# Nanobody variants against a ThiS family protein

Target, a ThiS family protein from Hydrocarboniphaga: MESMNTITIRFWGITARLAGAEQRVLQLSAGARVADAVEHLRLDATLSGELPRCAYAVGDDMVGLDHPLADGDELSVLPPVSGG

Starting nanobody and initial template, numbered sequentially along the chain: EVQLVESGGGLVQPGGSLRLSCAASGFTVDDYLMAWFRQAPGKEREGVSGILSGPPVKYYADSVKGRFTISSDNAKNTVYLQMNSLRPEDTAVYYCARADAVGPDYEKASTYAYWGKGTLVTVSS

Predicted starting complex, target first:
């Protein structure tokens, strides 16, 4: 099955600067999960070191790496926030 | 100094509503993941809901989805928990907490560094 879902990645804070954009579009196989999107992002050397410390959200909902992704989903990359 | 002060708890009948407030000082709520936890007698403290205002993003425990709403008012530096359709099993001390960082374990109490003293919610006939 070669179906592809289109996922919009939104970058916040330092991850937007590292990505050089506020968003990217990824094509992922049907049945992909958040973990699969993160693995695609790890191919970018500027992001890869930050991704293990991030949390993720689909739409407005914070989710884990096993959360399924559907066509048209927005995945937010939420870096750690330093106080002070 | 960081302080979190909860208010709004009380006694309410099943099906009723309460609104909890968490007034924060020493930091800006908009900059941090803020959460509500609860602890019923004899039970472990459990995550109820959290909010990170920037994006924004939120989470809710399955047991409260559709009944509870978390929100913030950055001008008042306050986080709210609107609790509707209350049930006896919602009876607990409710705590406001602040995480030092957003990370993958945001539902776990151990990732939160600052806590209020709590406000008691009793749901009883």
């Amino acid at each position: 099955m070669e179906s592809m879902n289109t996922i919009t990645i939104r970058f916040w804070g330092i991850t937007a600067r590292l990505a050089g954009a506020e968003q990217r579009v990824l094509q992922l196989s049907a049945g992909a999960r958040v973990a699969d999107a993160v693995e695609h992002l790890r191919l970018d050397a500027t992001l890869s070191g930050e991704l293990p410390r991030c949390a993720y959200a689909v739409g407005d909902d914070m989710v884990g790496l096993d959360h399924p992704l559907a066509d048209g989903d927005e995945l937010s990359v939420l870096p750690p926030v330093s106080g002070g | 100094e960081v302080q979190l002060v909860e208010s709004g708890g009380g006694l309410v009948q099943p099906g009723g509503s309460l609104r909890l407030s968490c007034a924060a000082s020493g930091f800006t709520v908009d900059d941090y993941l803020m959460a509500w936890f609860r602890q019923a007698p004899g039970k472990e403290r459990e995550g109820v809901s959290g909010i990170l205002s920037g994006p924004p993003v939120k989470y809710y425990a399955d047991s409260v989805k559709g009944r509870f709403t978390i929100s913030s008012d950055n001008a008042k530096n306050t986080v709210y928990l609107q609790m509707n359709s209350l049930r006896p099993e919602d009876t607990a001390v409710y705590y406001c907490a602040r995480a030092d960082a957003v990370g993958p374990d945001y539902e776990k109490a151990s990732t939160y560094a600052y806590w209020g003293k709590g406000t008691l919610v009793t749901v009883s006939s």

All structures and binding outcomes here are predictions from modeled interfaces, not measurements.

## Asp31 to Glu, Tyr59 to Arg

Mutating Asp31 to Glu in CDR1 and Tyr59 to Arg in CDR2 sharply reduced predicted binding. Asp31 had only grazed target Val81, whereas Tyr59 had rested against target Met62. Losing that aromatic partner for methionine may have mattered, but the variant could not be placed reliably.

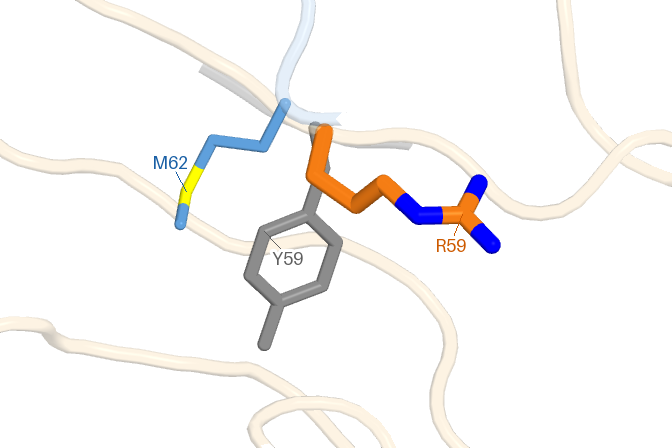
Tyr59 to Arg near target Met62, with the old side chain gray, the new one orange and target residues blue. These views use one predicted model apiece and draw its polar contacts as dashes; only those that persist from model to model count as bonds in the text.

## Gly54 to Arg, Tyr59 to Arg, Tyr106 to Ile

With Gly54 to Arg, Tyr59 to Arg and Tyr106 to Ile, computed binding went down. Gly54 had brushed target Trp12, both tyrosines had lain against target Met62, and Tyr106 in CDR3 had hydrogen-bonded to the backbone of Met62 and Val63. The new pose was uncertain, and no single mutation could be blamed.

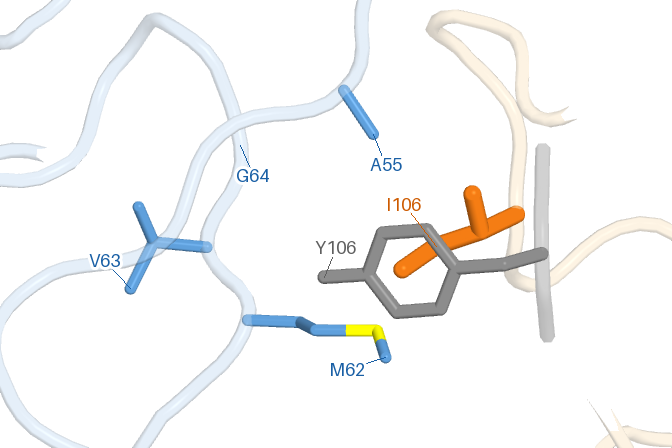
Tyr106 to Ile beside target Ala55, Met62, Val63 and Gly64.

## Gly54 to Ile

Gly54 to Ile alone was computed to be favorable and became the template. Like glycine, the isoleucine barely reached target Trp12, but in CDR3, Val102 now met target Val81 and Pro104 met target Arg53. The benefit may have come indirectly, through how the nanobody sat.

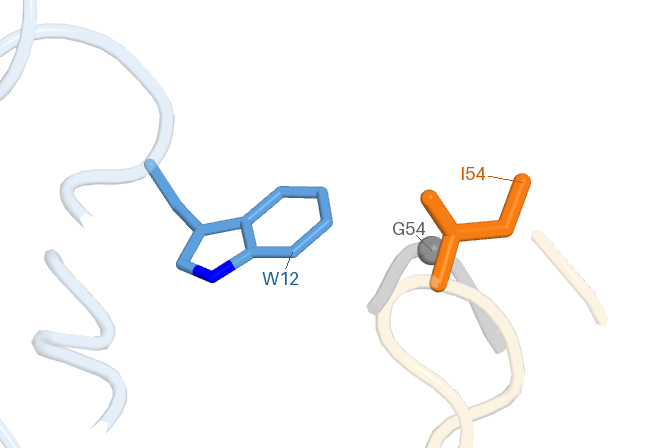
Gly54 to Ile near target Trp12.

## Lys58 to Asn, Gly103 to Tyr, Tyr106 to Trp

Combining Lys58 to Asn, Gly103 to Tyr and Tyr106 to Trp was computed to be strongly unfavorable. Lys58 had paired backbones with target Asp60 and Met62, Gly103 had skimmed the target from Arg53 to Ala55, and Tyr106 had covered target Ala55 and Met62. Larger rings might have crowded CDR3, though no dependable pose emerged to show it.

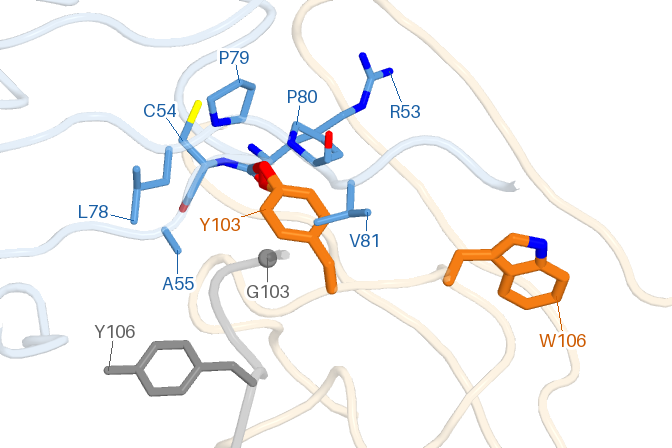
Gly103 to Tyr and Tyr106 to Trp, with target Arg53 to Ala55 and Leu78 to Val81.

## Val102 to Leu, Gly103 to Ile

Predicted binding fell steeply with Val102 to Leu and Gly103 to Ile. Residue 102 left target Val81 for Ala55, Met62 and Leu78, while 103 stayed peripheral. Nanobody Leu52 and Pro104 gained contacts with target Met62 and Cys54, respectively. The switch of partners suggested a rearranged CDR3 that fitted less well despite the added packing.

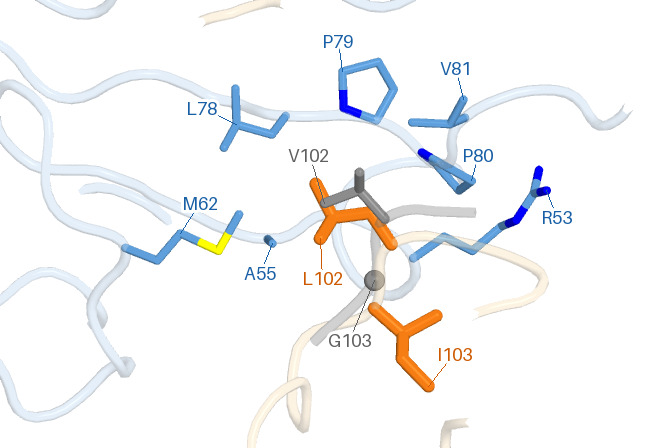
Val102 to Leu and Gly103 to Ile, with target residues including Ala55, Met62, Leu78 and Val81.

## Pro56 to Arg, Glu107 to Arg

Pro56 to Arg together with Glu107 to Arg improved predicted binding, and both entered the template. Residue 56 still only grazed target Asp60, Arg107 came within slight reach of target Met62, and Val102 lost its packing on target Val81. Positive charge may have suited the nearby target aspartates, but no salt bridge appeared.

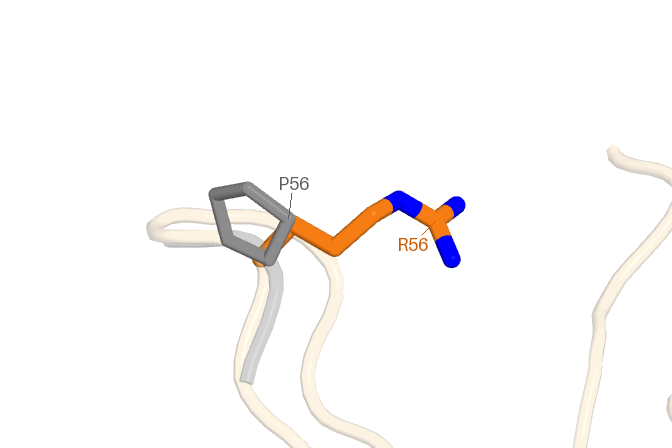
Pro56 to Arg, with no target residue close enough to be drawn.

## Gly103 to Lys

Computed binding went up with Gly103 to Lys, which was carried forward. Glycine had lightly touched target Arg53 and Ala55, and lysine kept only the faint Ala55 contact. These contacts did not explain the gain.

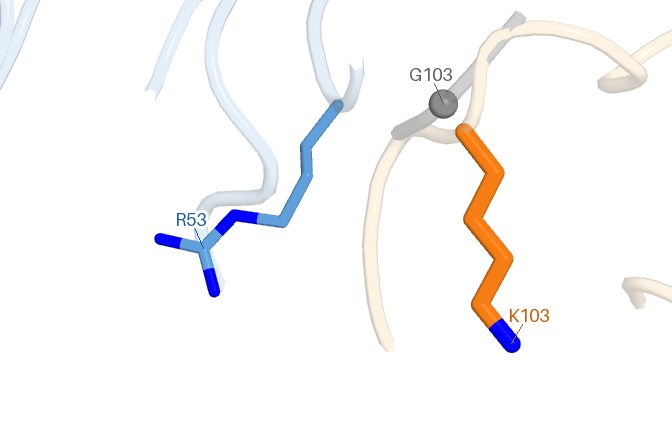
Gly103 to Lys near target Arg53.

## Ala101 to Glu

Ala101 to Glu in CDR3 left predicted binding essentially unchanged and was not kept. Both residues leaned on target Pro80, suggesting that the carbons nearest the backbone sufficed for this contact.

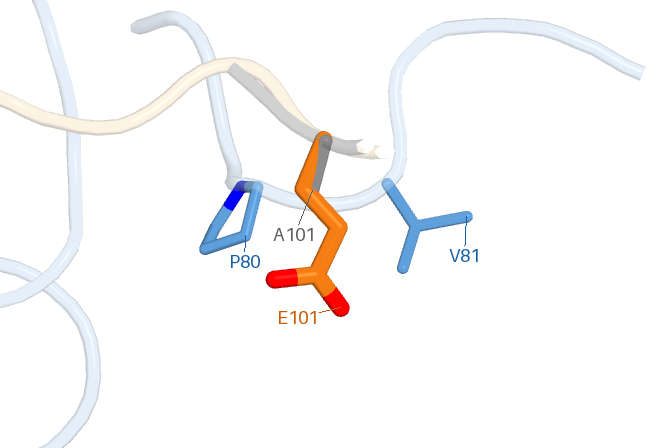
Ala101 to Glu beside target Pro80 and Val81.

## Tyr32 to His

Tyr32 to His in CDR1 was computed to be roughly neutral, so tyrosine stayed. It had packed against target Gly83 and hydrogen-bonded to its backbone, whereas histidine merely brushed target Ser82. The Gly83 contact apparently contributed little.

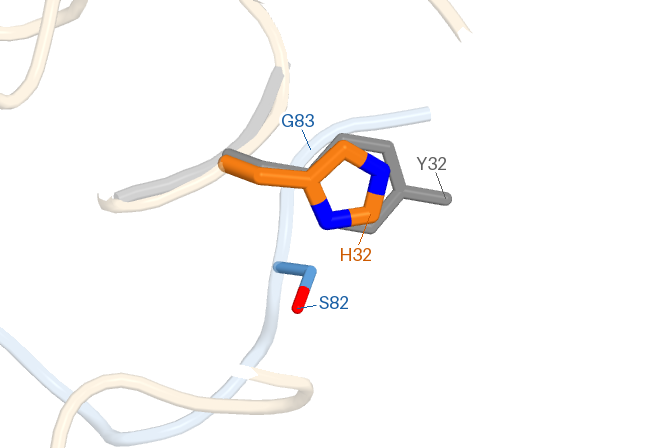
Tyr32 to His near target Ser82 and Gly83.

## Ser53 to Gly, Lys58 to Tyr, Asp105 to Glu

Ser53 to Gly, Lys58 to Tyr and Asp105 to Glu jointly improved predicted binding, giving a new template. Residues 53 and 105 had no lasting target contact before or after. Tyr58 preserved the backbone hydrogen bonds to target Asp60 and Met62 and also packed against Asp60. Elsewhere, Ile54 settled onto target Trp12 and Pro104 onto target Cys54. The snugger fit plausibly helped, but no mutation could be credited alone.

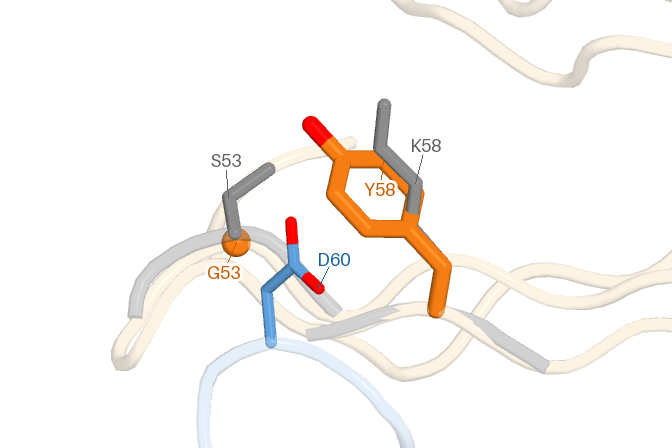
Lys58 to Tyr and Ser53 to Gly, with target Asp60.

## Tyr32 to Arg

Computed binding held about level with Tyr32 to Arg, which was not adopted. Tyrosine had rested on target Gly83, and arginine found no stable partner, again suggesting that this contact was dispensable.

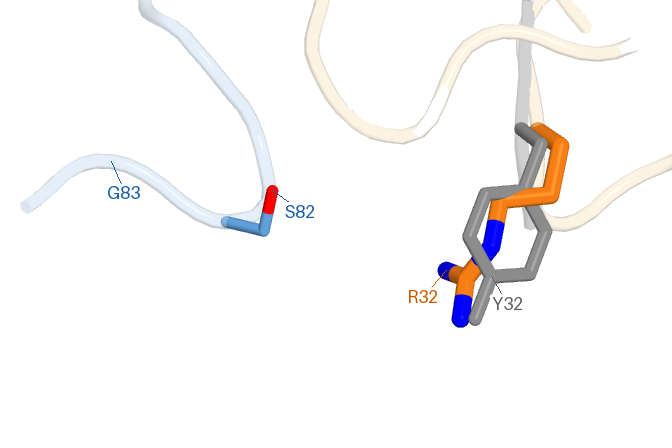
Tyr32 to Arg near target Ser82 and Gly83.

## Val57 to Ile

Val57 to Ile in CDR2 greatly reduced predicted binding. Isoleucine retained valine's contacts with target Ala57, Asp60 and Met62 and added Asp61 and Leu78. Nanobody Leu33 reached target Met62, but Ile54 lost its packing on target Trp12. Valine probably already filled the site, so that even an extra methylene displaced the loop.

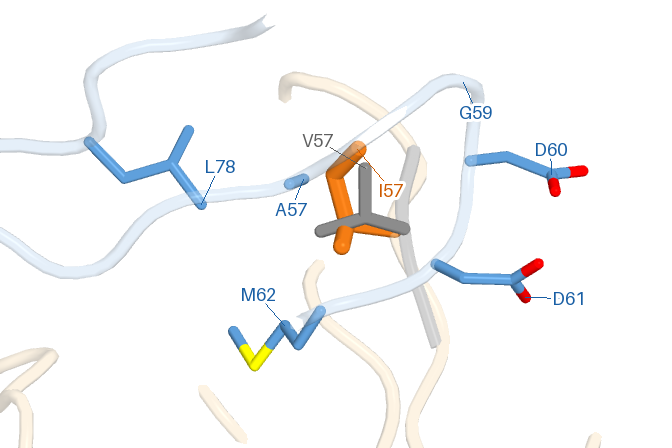
Val57 to Ile among target Ala57, Gly59, Asp60, Asp61, Met62 and Leu78.

## Tyr106 to Asn

Tyr106 to Asn was computed to be unfavorable. The ring had covered target Ala55 and Met62, while the small, polar asparagine made no persistent contact. Pro104 also came away from target Arg53. A new hydrogen bond from Arg107 to the target's Met62 backbone apparently could not replace the lost packing.

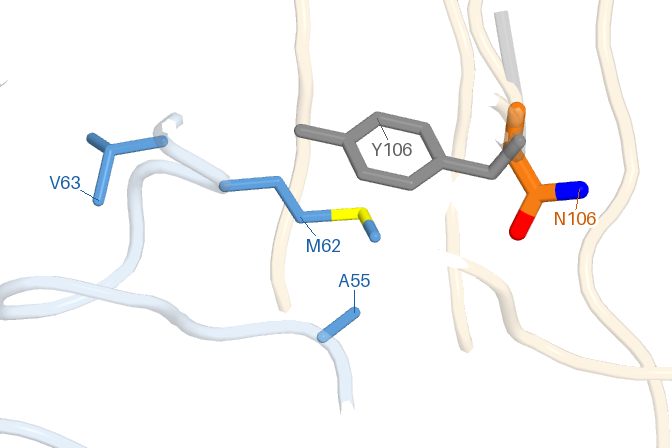
Tyr106 to Asn beside target Ala55, Met62 and Val63.

## Tyr32 to Gln, Pro55 to Gly

After Tyr32 to Gln and Pro55 to Gly, computed binding dropped sharply. Tyr32 had touched target Gly83, and Pro55 in CDR2 had nestled against target Trp12 and Leu78; the variant's own pose was unreliable. Since position 32 had tolerated other replacements, losing proline's rigid, nonpolar ring was the likelier cause.

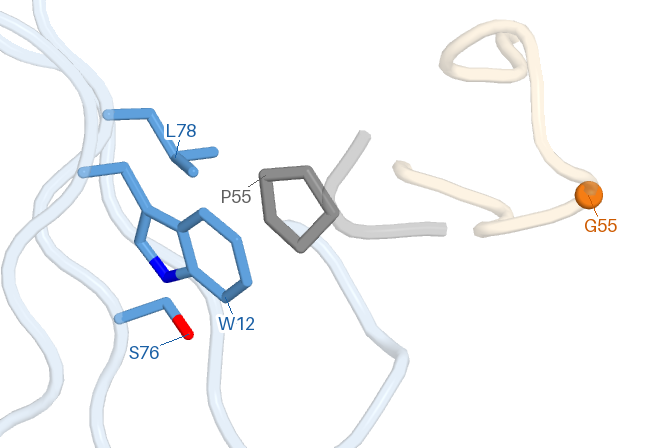
Pro55 to Gly, laid onto the template's pose, with target Trp12, Ser76 and Leu78.

## Asp31 to Thr

Predicted binding was about unchanged by Asp31 to Thr, and the template kept aspartate. It had skimmed target Ser82 and Gly84, while threonine skimmed only Ser82, so the charge seemed unimportant at this edge.

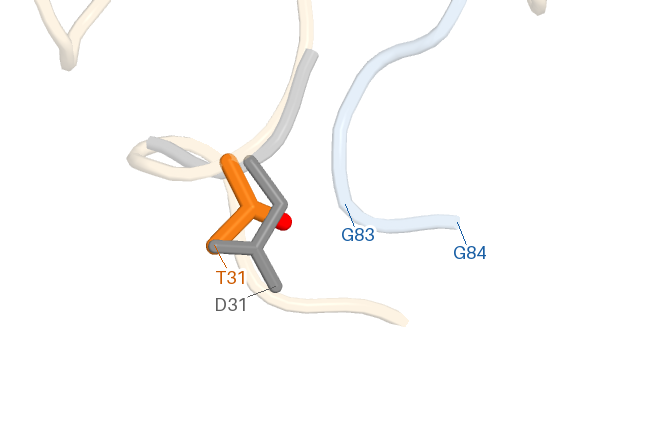
Asp31 to Thr near target Gly83 and Gly84.

## Ile54 to Lys, Tyr58 to Ile, Asp100 to Leu

Ile54 to Lys, Tyr58 to Ile and Asp100 to Leu together reduced predicted binding. Lys54 gave up the packing on target Trp12. Ile58 kept the backbone hydrogen bonds, which need no particular side chain, but no longer packed against target Asp60. In CDR3, Leu100 lost a faint contact with target Ser82. Either packing loss could have contributed.

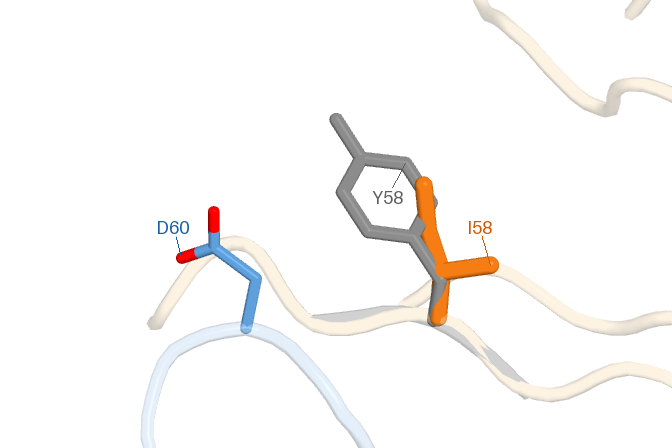
Tyr58 to Ile beside target Asp60.

## The resulting design

The best design carried Ser53 to Gly, Gly54 to Ile, Pro56 to Arg, Lys58 to Tyr, Gly103 to Lys, Asp105 to Glu and Glu107 to Arg. Its predicted binding was greatly improved over the start, with a confidently modeled interface.

Final sequence: EVQLVESGGGLVQPGGSLRLSCAASGFTVDDYLMAWFRQAPGKEREGVSGILGIPRVYYYADSVKGRFTISSDNAKNTVYLQMNSLRPEDTAVYYCARADAVKPEYRKASTYAYWGKGTLVTVSS

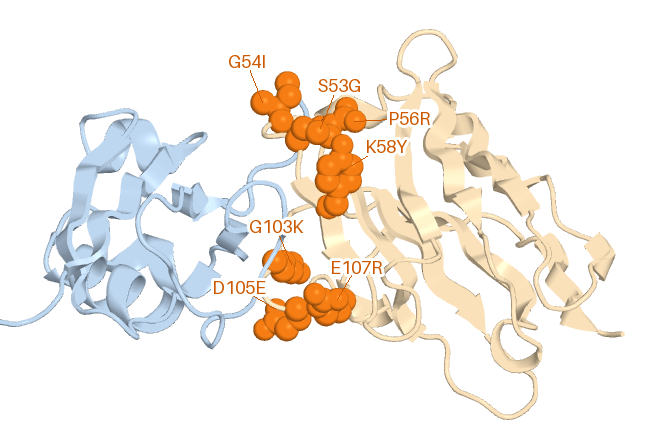
The final complex, with the target pale blue, the nanobody pale orange and side chains that differ from the start as orange spheres.

## What the target wants from a binder

The predictions favored a closely fitted, largely nonpolar interface carried by CDR2 and CDR3. Nanobody Leu52, Ile54 and Pro55 covered target Trp12 and Leu78. Position 57 needed valine's compact size against target Ala57, Asp60 and Met62, while the backbone of Tyr58 paired with Asp60 and Met62. Tyr59 and Tyr106 supplied aromatic packing on target Met62, and Pro104 lay against target Arg53 and Cys54. Positive charge was favored at the peripheral position 103 and, as a pair, at 56 and 107. Positions 31, 32 and 101 tolerated the single mutations tried.

The clearest mutations to avoid were a larger side chain at 57 and a small polar one at 106. The predictions also disfavored glycine at 55, positive charge at 54 or 59, and bulky aromatic or branched residues at 103, though these were only tried alongside other mutations. Additional contacts alone did not ensure better predicted binding.